How does a binder grip a surface with so few side chains to hold? The target, a phage protein from Nitrobacter, presents a largely helical site rich in alanine, with larger nonpolar and charged residues around it. Alanine and glycine offer no side-chain hydrogen bonds, so a partner must rely heavily on close fit and the burial of nonpolar surface.

Target sequence: MLQIPETSSALKPMPIKRRRKRTPSPFDVIDKNISPVTGEGDLEGELDRLAASNEASAMVGIYWAYVGAAEAILGEDNKPRAETAADFLGGEWCHLINKSYAVADRLKRIPVTRGNAYLVAAALMHAASAMGANLTEIAAVAGALAVREAEAR

The starting design is a 71-residue minibinder that lays its strands and loops against these helices: SIVRFDPKDGPFSARVEAVELLRGSETEDRSVLDMRVIFRDGSEPRDFRVIFDKTVFPPDIYLDEIPPPPQ

Predicted structure:
């Protein structure tokens, strides 16, 4: 139904070869996160490896891949479709959201550096809000990470 | 409206004792959170404003430190 905003008036960027940051497609990130060793179902092993190597940016990417795929499914739920397809999409939505929560849980425990503080904060605040955290709990995530960013200056 | 951290929970918790929400608002498009960070070592608390911009994907975060009140 809605066109992507960058389809219309943004098509005449004044300046030139403006560096438009590519928004990752959920499918781009999912493809990168499918392990060639396992193919599926070894998310927890991959998260353990990434956490042990302090690969916060990769874990954040995986988080947003699952969230983005789930949001794409929500967009399809607003379109007319057969009832059987709606049942499948609802099940896939739950699956993807639960995977995103698994990533967020591991992100809470890795060391946060100046280079990854904003990335980790955005993911953890989003996860907390999606799980129904109140504003004080969301602020607690933000405040703990804000100190790290301020100190890095 | 305060969350306290267990120092065993991780690197953030080892330094930060608590975060108190001073003010908060949330809309569909953004959250604005003013918070006070309380440290375990007795340093003066620091206040921050965090804006969580939900109009883009992934969401953006903006962080500013709020100046201390006048003496």
């Amino acid at each position: 139904m809605l066109q992507i905003p960058e389809t219309s008036s943004a098509l005449k960027p004044m300046p030139i070869k403006r560096r438009r940051k590519r928004t990752p497609s959920p499918f781009d990130v999912i493809d990168k996160n499918i392990s060639p060793v396992t193919g599926e179902g070894d998310l927890e092993g991959e998260l353990d490896r990434l956490a042990a190597s302090n690969e916060a940016s990769a874990m954040v990417g995986i988080y947003w891949a699952y969230v983005g795929a789930a949001e794409a499914i929500l967009g399809e739920d607003n379109k007319p479709r057969a009832e059987t397809a709606a049942d499948f999409l609802g099940g896939e939505w739950c699956h993807l959201i639960n995977k995103s929560y698994a990533v967020a849980d591991r992100l809470k425990r890795i060391p946060v550096t100046r280079g990854n503080a904003y990335l980790v904060a955005a993911a953890l605040m989003h996860a907390a809000s999606a799980m129904g955290a109140n504003l004080t709990e969301i602020a607690a995530v933000a405040g703990a990470l804000a100190v790290r960013e301020a100190e890095a200056r | 409206s305060i969350v306290r951290f267990d120092p065993k929970d991780g690197p953030f918790s080892a330094r930060v004792e608590a975060v108190e929400l001073l003010r908060g608002s949330e809309t569909e498009d953004r959250s604005v959170l003013d918070m006070r960070v309380i440290f375990r070592d007795g340093s003066e608390p620091r206040d921050f404003r965090v804006i969580f911009d939900k109009t883009v994907f992934p969401p953006d975060i903006y962080l500013d430190e709020i100046p201390p009140p006048p003496q």

All structures and binding effects here, however plausible, are computed rather than measured. Each variant is made from the best design so far, called the baseline, and compared with it. Edits always refer to binder residues.

How does V3A/P59M compare with the baseline in predicted affinity?

Result: It falls far short. In the baseline, binder V3 on the first strand rests against target T136, E137 and A140, while binder P59, in a loop, meets target W64. The variant has no reliable pose. Alanine may cover too little and methionine may loosen the loop, but their effects cannot be separated.

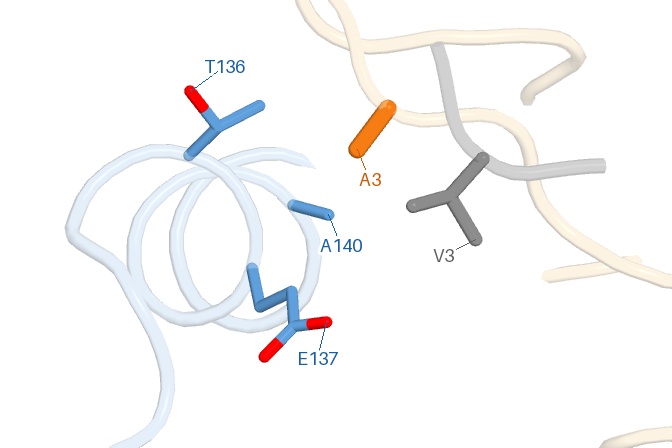
V3A beside target T136, E137 and A140, with the old side chain gray, the new one orange and target residues blue. The close-ups each come from a single predicted structure, whose polar contacts are dashed; a bond that most other predictions lack is treated as absent in the text.

In terms of predicted binding, is G24W an improvement or a regression?

Result: A large regression. Binder G24, on the second strand, only grazes target L135. Tryptophan might seem able to extend that contact, yet the variant cannot be placed with confidence. The position may lack room, or may need glycine's backbone freedom.

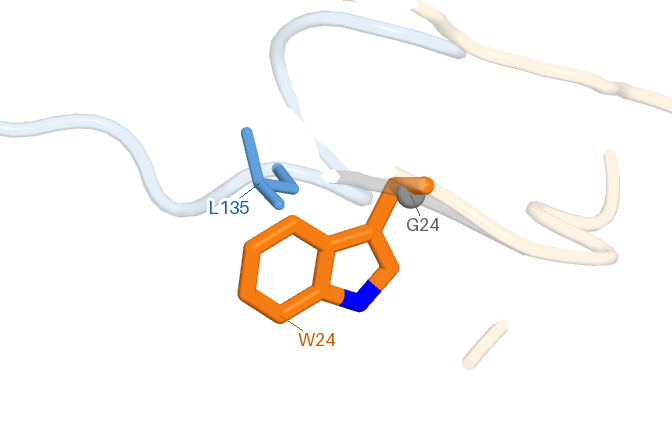
G24W near target L135, with the variant laid onto the baseline pose.

Is L33D expected to weaken or strengthen binding?

Result: Weaken it. Binder L33, on the third strand, nestles against target L135, I138 and A139. With aspartate the pose becomes uncertain, plausibly because a carboxylate must shed water to enter this nonpolar patch and finds no charged partner there.

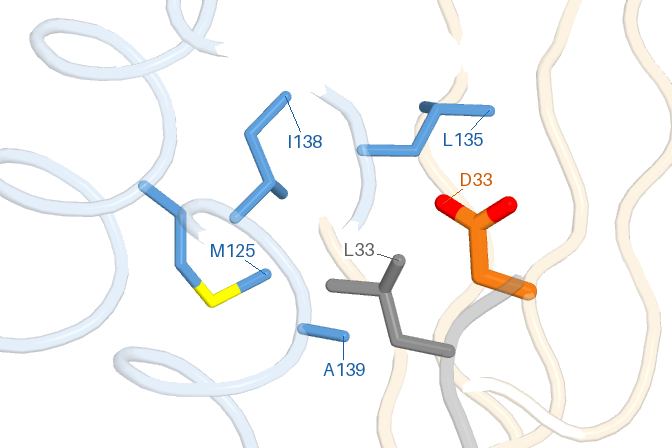
L33D among target M125, L135, I138 and A139.

Would you call G24V a gain or a loss for predicted binding?

Result: Seemingly a heavy loss. Glycine's faint contact with target L135 gives way to no dependable arrangement. Valine is much smaller than tryptophan, so the trouble appears to go beyond extreme bulk.

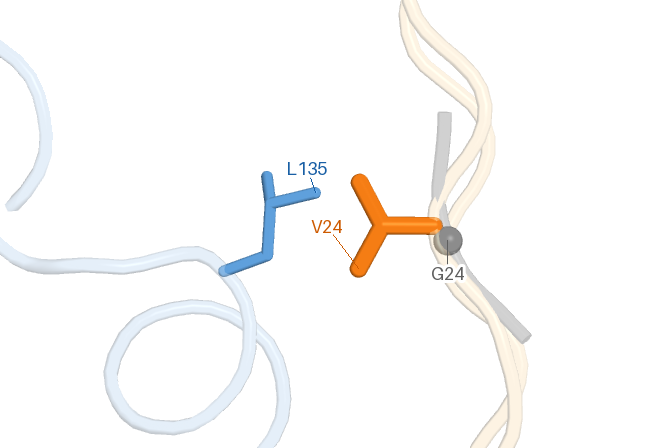
G24V near target L135, superimposed on the baseline pose.

True or false: with L21T/G24A, the binder is no longer predicted to bind as well as the baseline.

Result: True, by a wide margin. Binder L21, on the second strand, covers target L135 and T136, and G24 lies close by. Threonine is shorter and more polar than leucine, and alanine adds a methyl group to glycine. Either edit could account for the poorly defined complex.

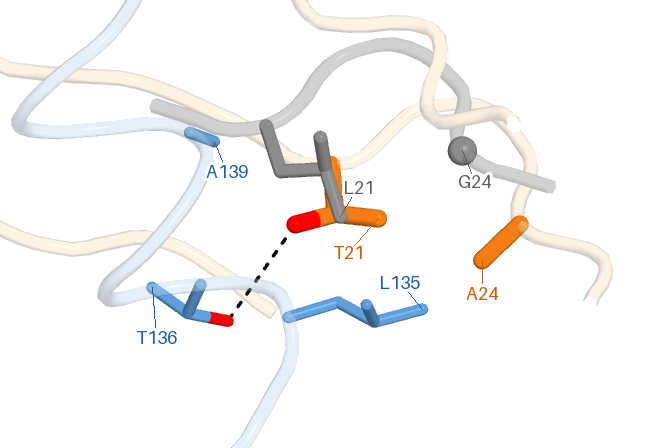
L21T/G24A beside target L135, T136 and A139.

How does L21A alone compare with the baseline in computed affinity?

Result: It falls far below. Binder G24 is intact this time, yet no convincing pose emerges. Leucine's reach over target L135 and T136 therefore seems to matter in itself, and a methyl group is probably too short to replace it.

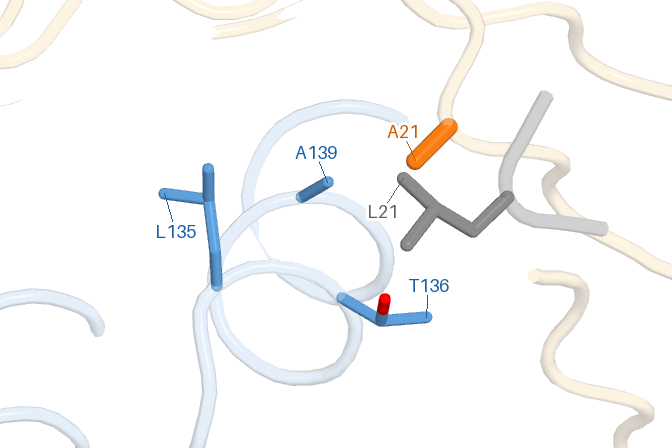
L21A beside target L135, T136 and A139.

Is F5H/M35R an improvement or a regression in modelled binding?

Result: A severe regression. Binder F5, on the first strand, touches target A140, and binder M35, on the third, lies across target A139, A142 and G143. Both edits bring polar groups to this nonpolar stretch, and arginine's charge would be costly to bury. The new contacts are uncertain, and neither edit can be singled out.

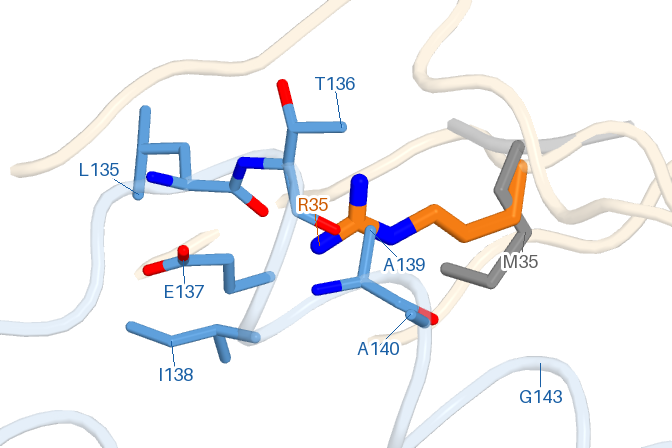
M35R, laid onto the baseline pose, with target L135, T136, E137, I138, A139, A140 and G143.

Does G24P weaken or strengthen predicted binding?

Result: It weakens it greatly, leaving no trustworthy pose. Proline restricts the backbone and removes its amide hydrogen. Since tryptophan and valine also fare badly, binder G24 probably matters for the conformation or clearance it allows, more than for its slight touch on target L135.

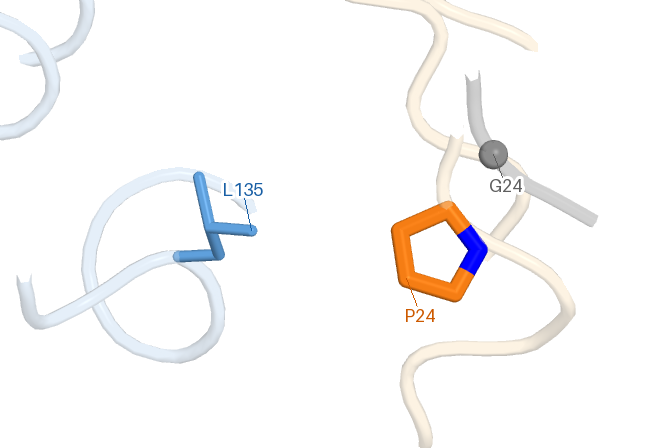
G24P next to target L135.

In your view, is S13A a gain or a loss for computed binding?

Result: Seemingly a gain, and S13A joins the baseline. Neither serine nor alanine at this binder loop position keeps a steady contact with the target, so the contacts do not explain the result. An effect on the loop's shape is one possibility.

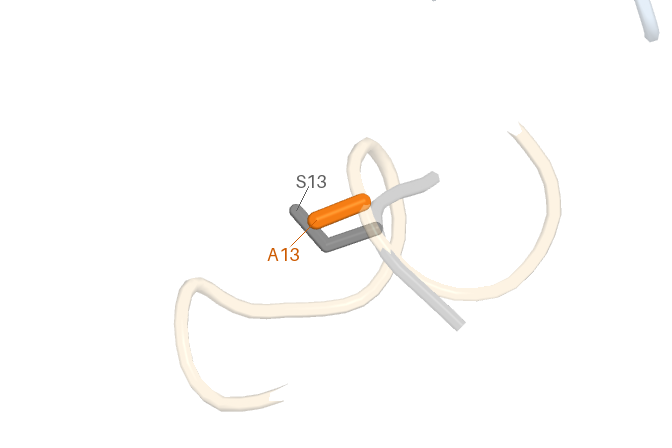
S13A, with no target residue close enough to be drawn.

True or false: with F12I, the binder is expected to bind less well than the baseline.

Result: False; it is expected to bind about as well. In the baseline, binder F12 reaches from its loop to target V112, L124 and A144. Isoleucine keeps V112 and A144 but gives up L124, which suggests that a branched nonpolar side chain can stand in for the ring. The baseline keeps F12.

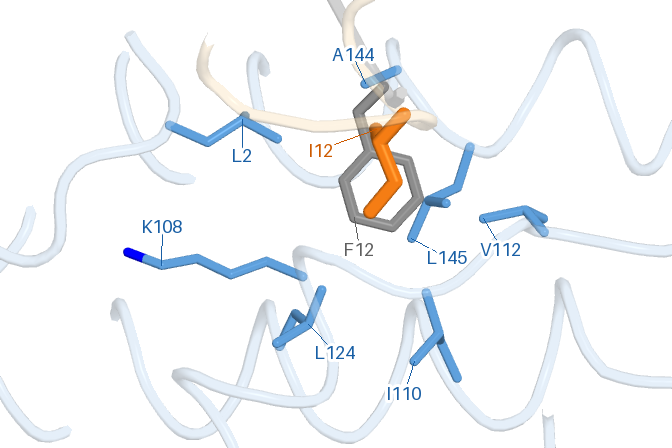
F12I amid target L2, K108, I110, V112, L124, A144 and L145.

How does S1T measure up to the baseline in predicted affinity?

Result: It falls far short. Binder S1, at the amino terminus, leans on target T136, whereas the threonine variant has no well-defined placement. The added methyl group might crowd this spot, but the contacts do not account for so large an effect.

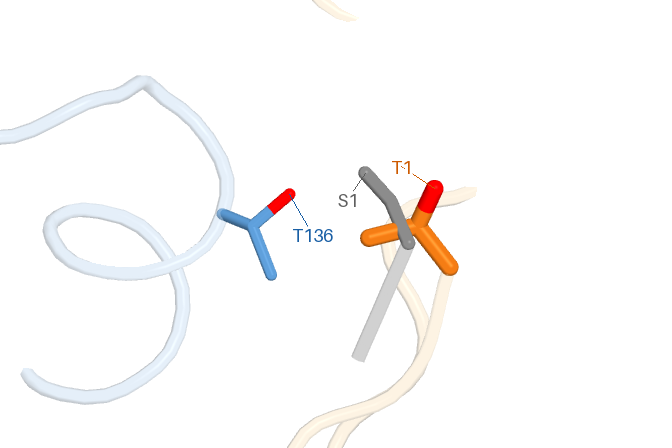
S1T next to target T136.

For computed binding, is P59F an improvement or a regression?

Result: A large regression. Binder P59 sits against target W64, as do its neighbours F57 and P58 in the starting design. Phenylalanine could in principle stack on tryptophan, but no reliable pose results. Proline's compact ring may hold the loop in a shape that fits.

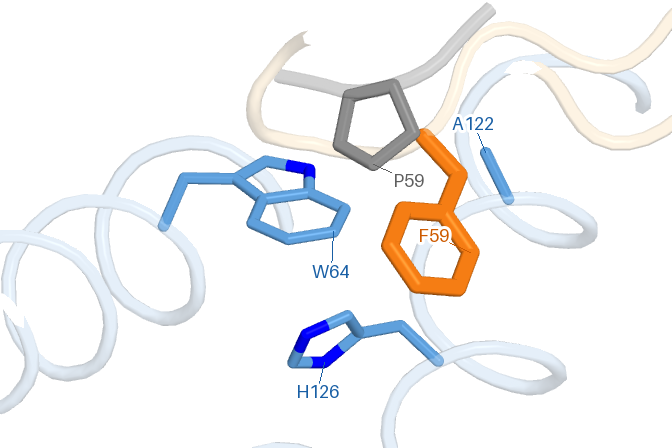
P59F, overlaid on the baseline pose, with target W64, A122 and H126.

Is L21M predicted to weaken or strengthen binding?

Result: Weaken it sharply. Leucine contacts target L135 and T136, while methionine leaves the binder's placement in doubt. Methionine is nonpolar and similar in size, but unbranched and more flexible. Taken with L21A, this suggests that the position depends on leucine's particular shape.

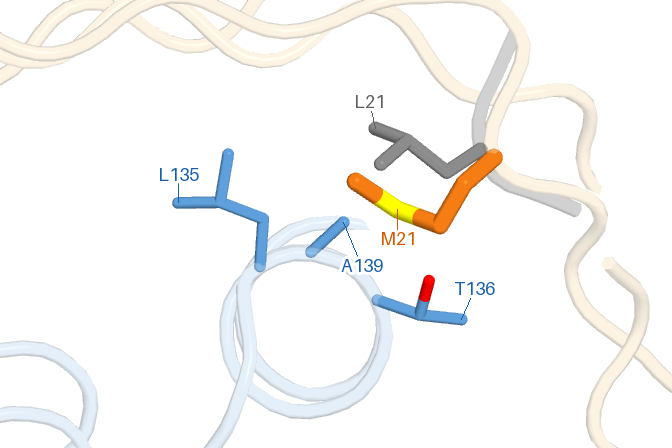
L21M, laid onto the baseline pose, with target L135, T136 and A139.

Would you judge F52Y a gain or a loss for modelled binding?

Result: Seemingly a gain, and F52Y is carried forward with S13A. Binder F52, on the fourth strand, contacts target A122, M125 and H126. Tyrosine stays against A122 and M125 and adds a hydrogen bond to the backbone of A122. The H126 contact goes, as does one between binder L63 and target E149, but the new bond plausibly outweighs both. Even an alanine offers a polar partner through its backbone.

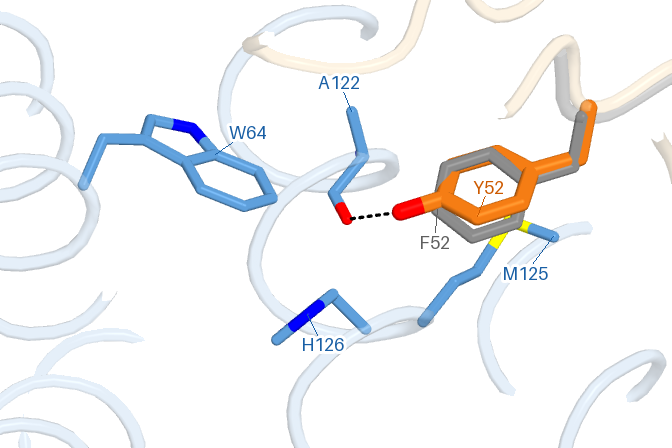
F52Y with target W64, A122, M125 and H126.

True or false: with F5M/R15L, predicted binding drops below that of the baseline.

Result: True, it drops. Methionine only brushes target A140, where binder F5 sat closely, and leucine at loop position 15 loses arginine's salt bridge to target E151 with no lasting contact in return. Elsewhere, binder I61 gains target M125, while binder S1 and V37 lose target T136 and G143, respectively. Both edits remove something, so either may be responsible.

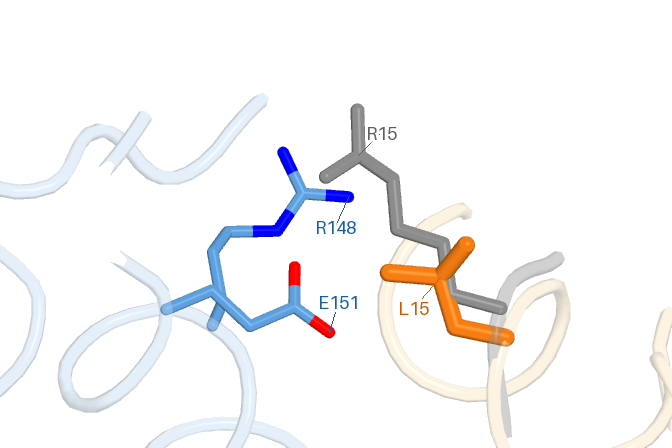
R15L near target R148 and E151.

How does I61V/L63F compare with the baseline in expected affinity?

Result: It outperforms the baseline, and both edits are kept. On the fifth strand, binder I61 touches target Y118, and binder L63 touches target Y118 and A146. Afterwards, V61 meets target A121 and A122 instead, while F63 spreads across target A117, Y118, A121, L145, A146 and E149. Binder M35 loses its contact with target A142. The broad ring appears to suit this alanine-rich surface, and the smaller valine may make room for it, although neither edit is tested alone.

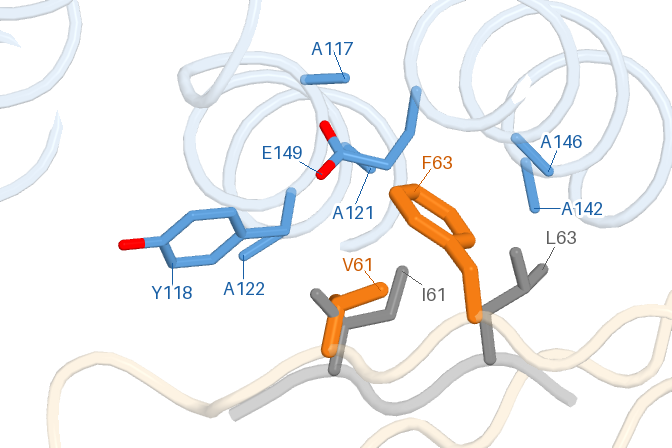
I61V/L63F with target A117, Y118, A121, A122, A142, A146 and E149.

In terms of predicted binding, is L21Y/P59D an improvement or a regression?

Result: A steep regression. In the baseline, binder L21 covers target L135, T136 and A139, and binder P59 rests on target W64. The variant cannot be positioned reliably. Tyrosine may be too bulky, and aspartate swaps a rigid nonpolar ring for a charge. Both positions are sensitive to other single edits, so the loss cannot be assigned to one.

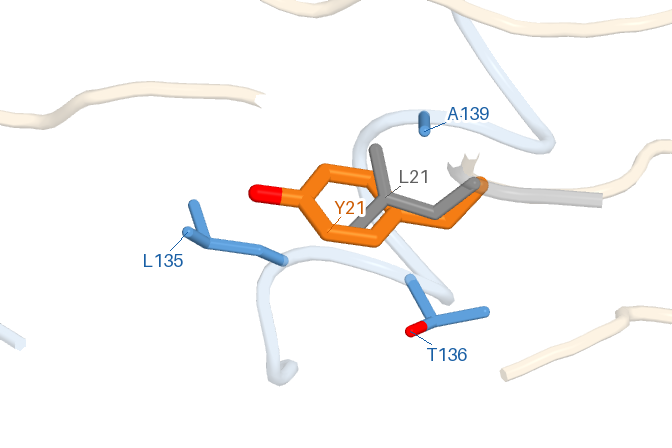
L21Y, superimposed on the baseline pose, with target L135, T136 and A139.

The best design overall carries S13A/F52Y/I61V/L63F. It is predicted to bind far better than the start, and its interface is modelled with confidence.

Final sequence: SIVRFDPKDGPFAARVEAVELLRGSETEDRSVLDMRVIFRDGSEPRDFRVIYDKTVFPPDVYFDEIPPPPQ

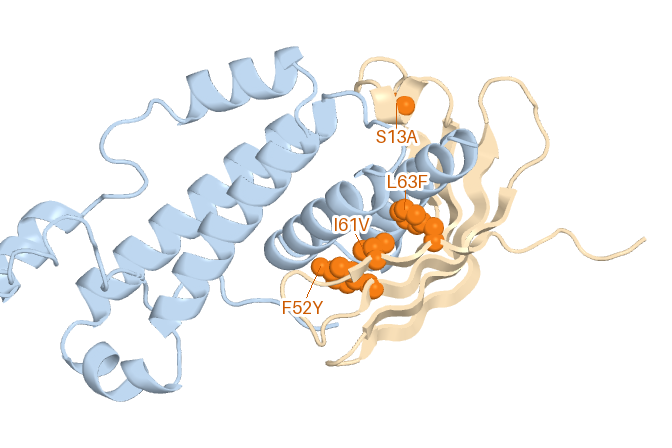
The whole final complex, with the target pale blue, the binder pale orange and the side chains that differ from the start as orange spheres.

For this target, the predictions favor a closely fitted nonpolar face. Binder V3, F5, V19, L21, L33, M35, V37, F39, F48 and V50 cover the target helix from L135 to A150. Leucine is preferred at 21, and a nonpolar side chain at 33. Alongside, the favored choices are tyrosine at 52, bonded to the backbone of target A122, and valine at 61 paired with phenylalanine at 63.

Among the binder's loops, the predictions favor keeping F57, P58 and P59 against target W64, a sizeable nonpolar residue at 12, and alanine at 13. Binder P11 adds a backbone hydrogen bond to target R148, and R15 a salt bridge to target E151, though neither is tested alone. The predictions argue against putting charge into the nonpolar face, reshaping L21, or replacing P59, G24 or S1, even though those last two touch little of the target.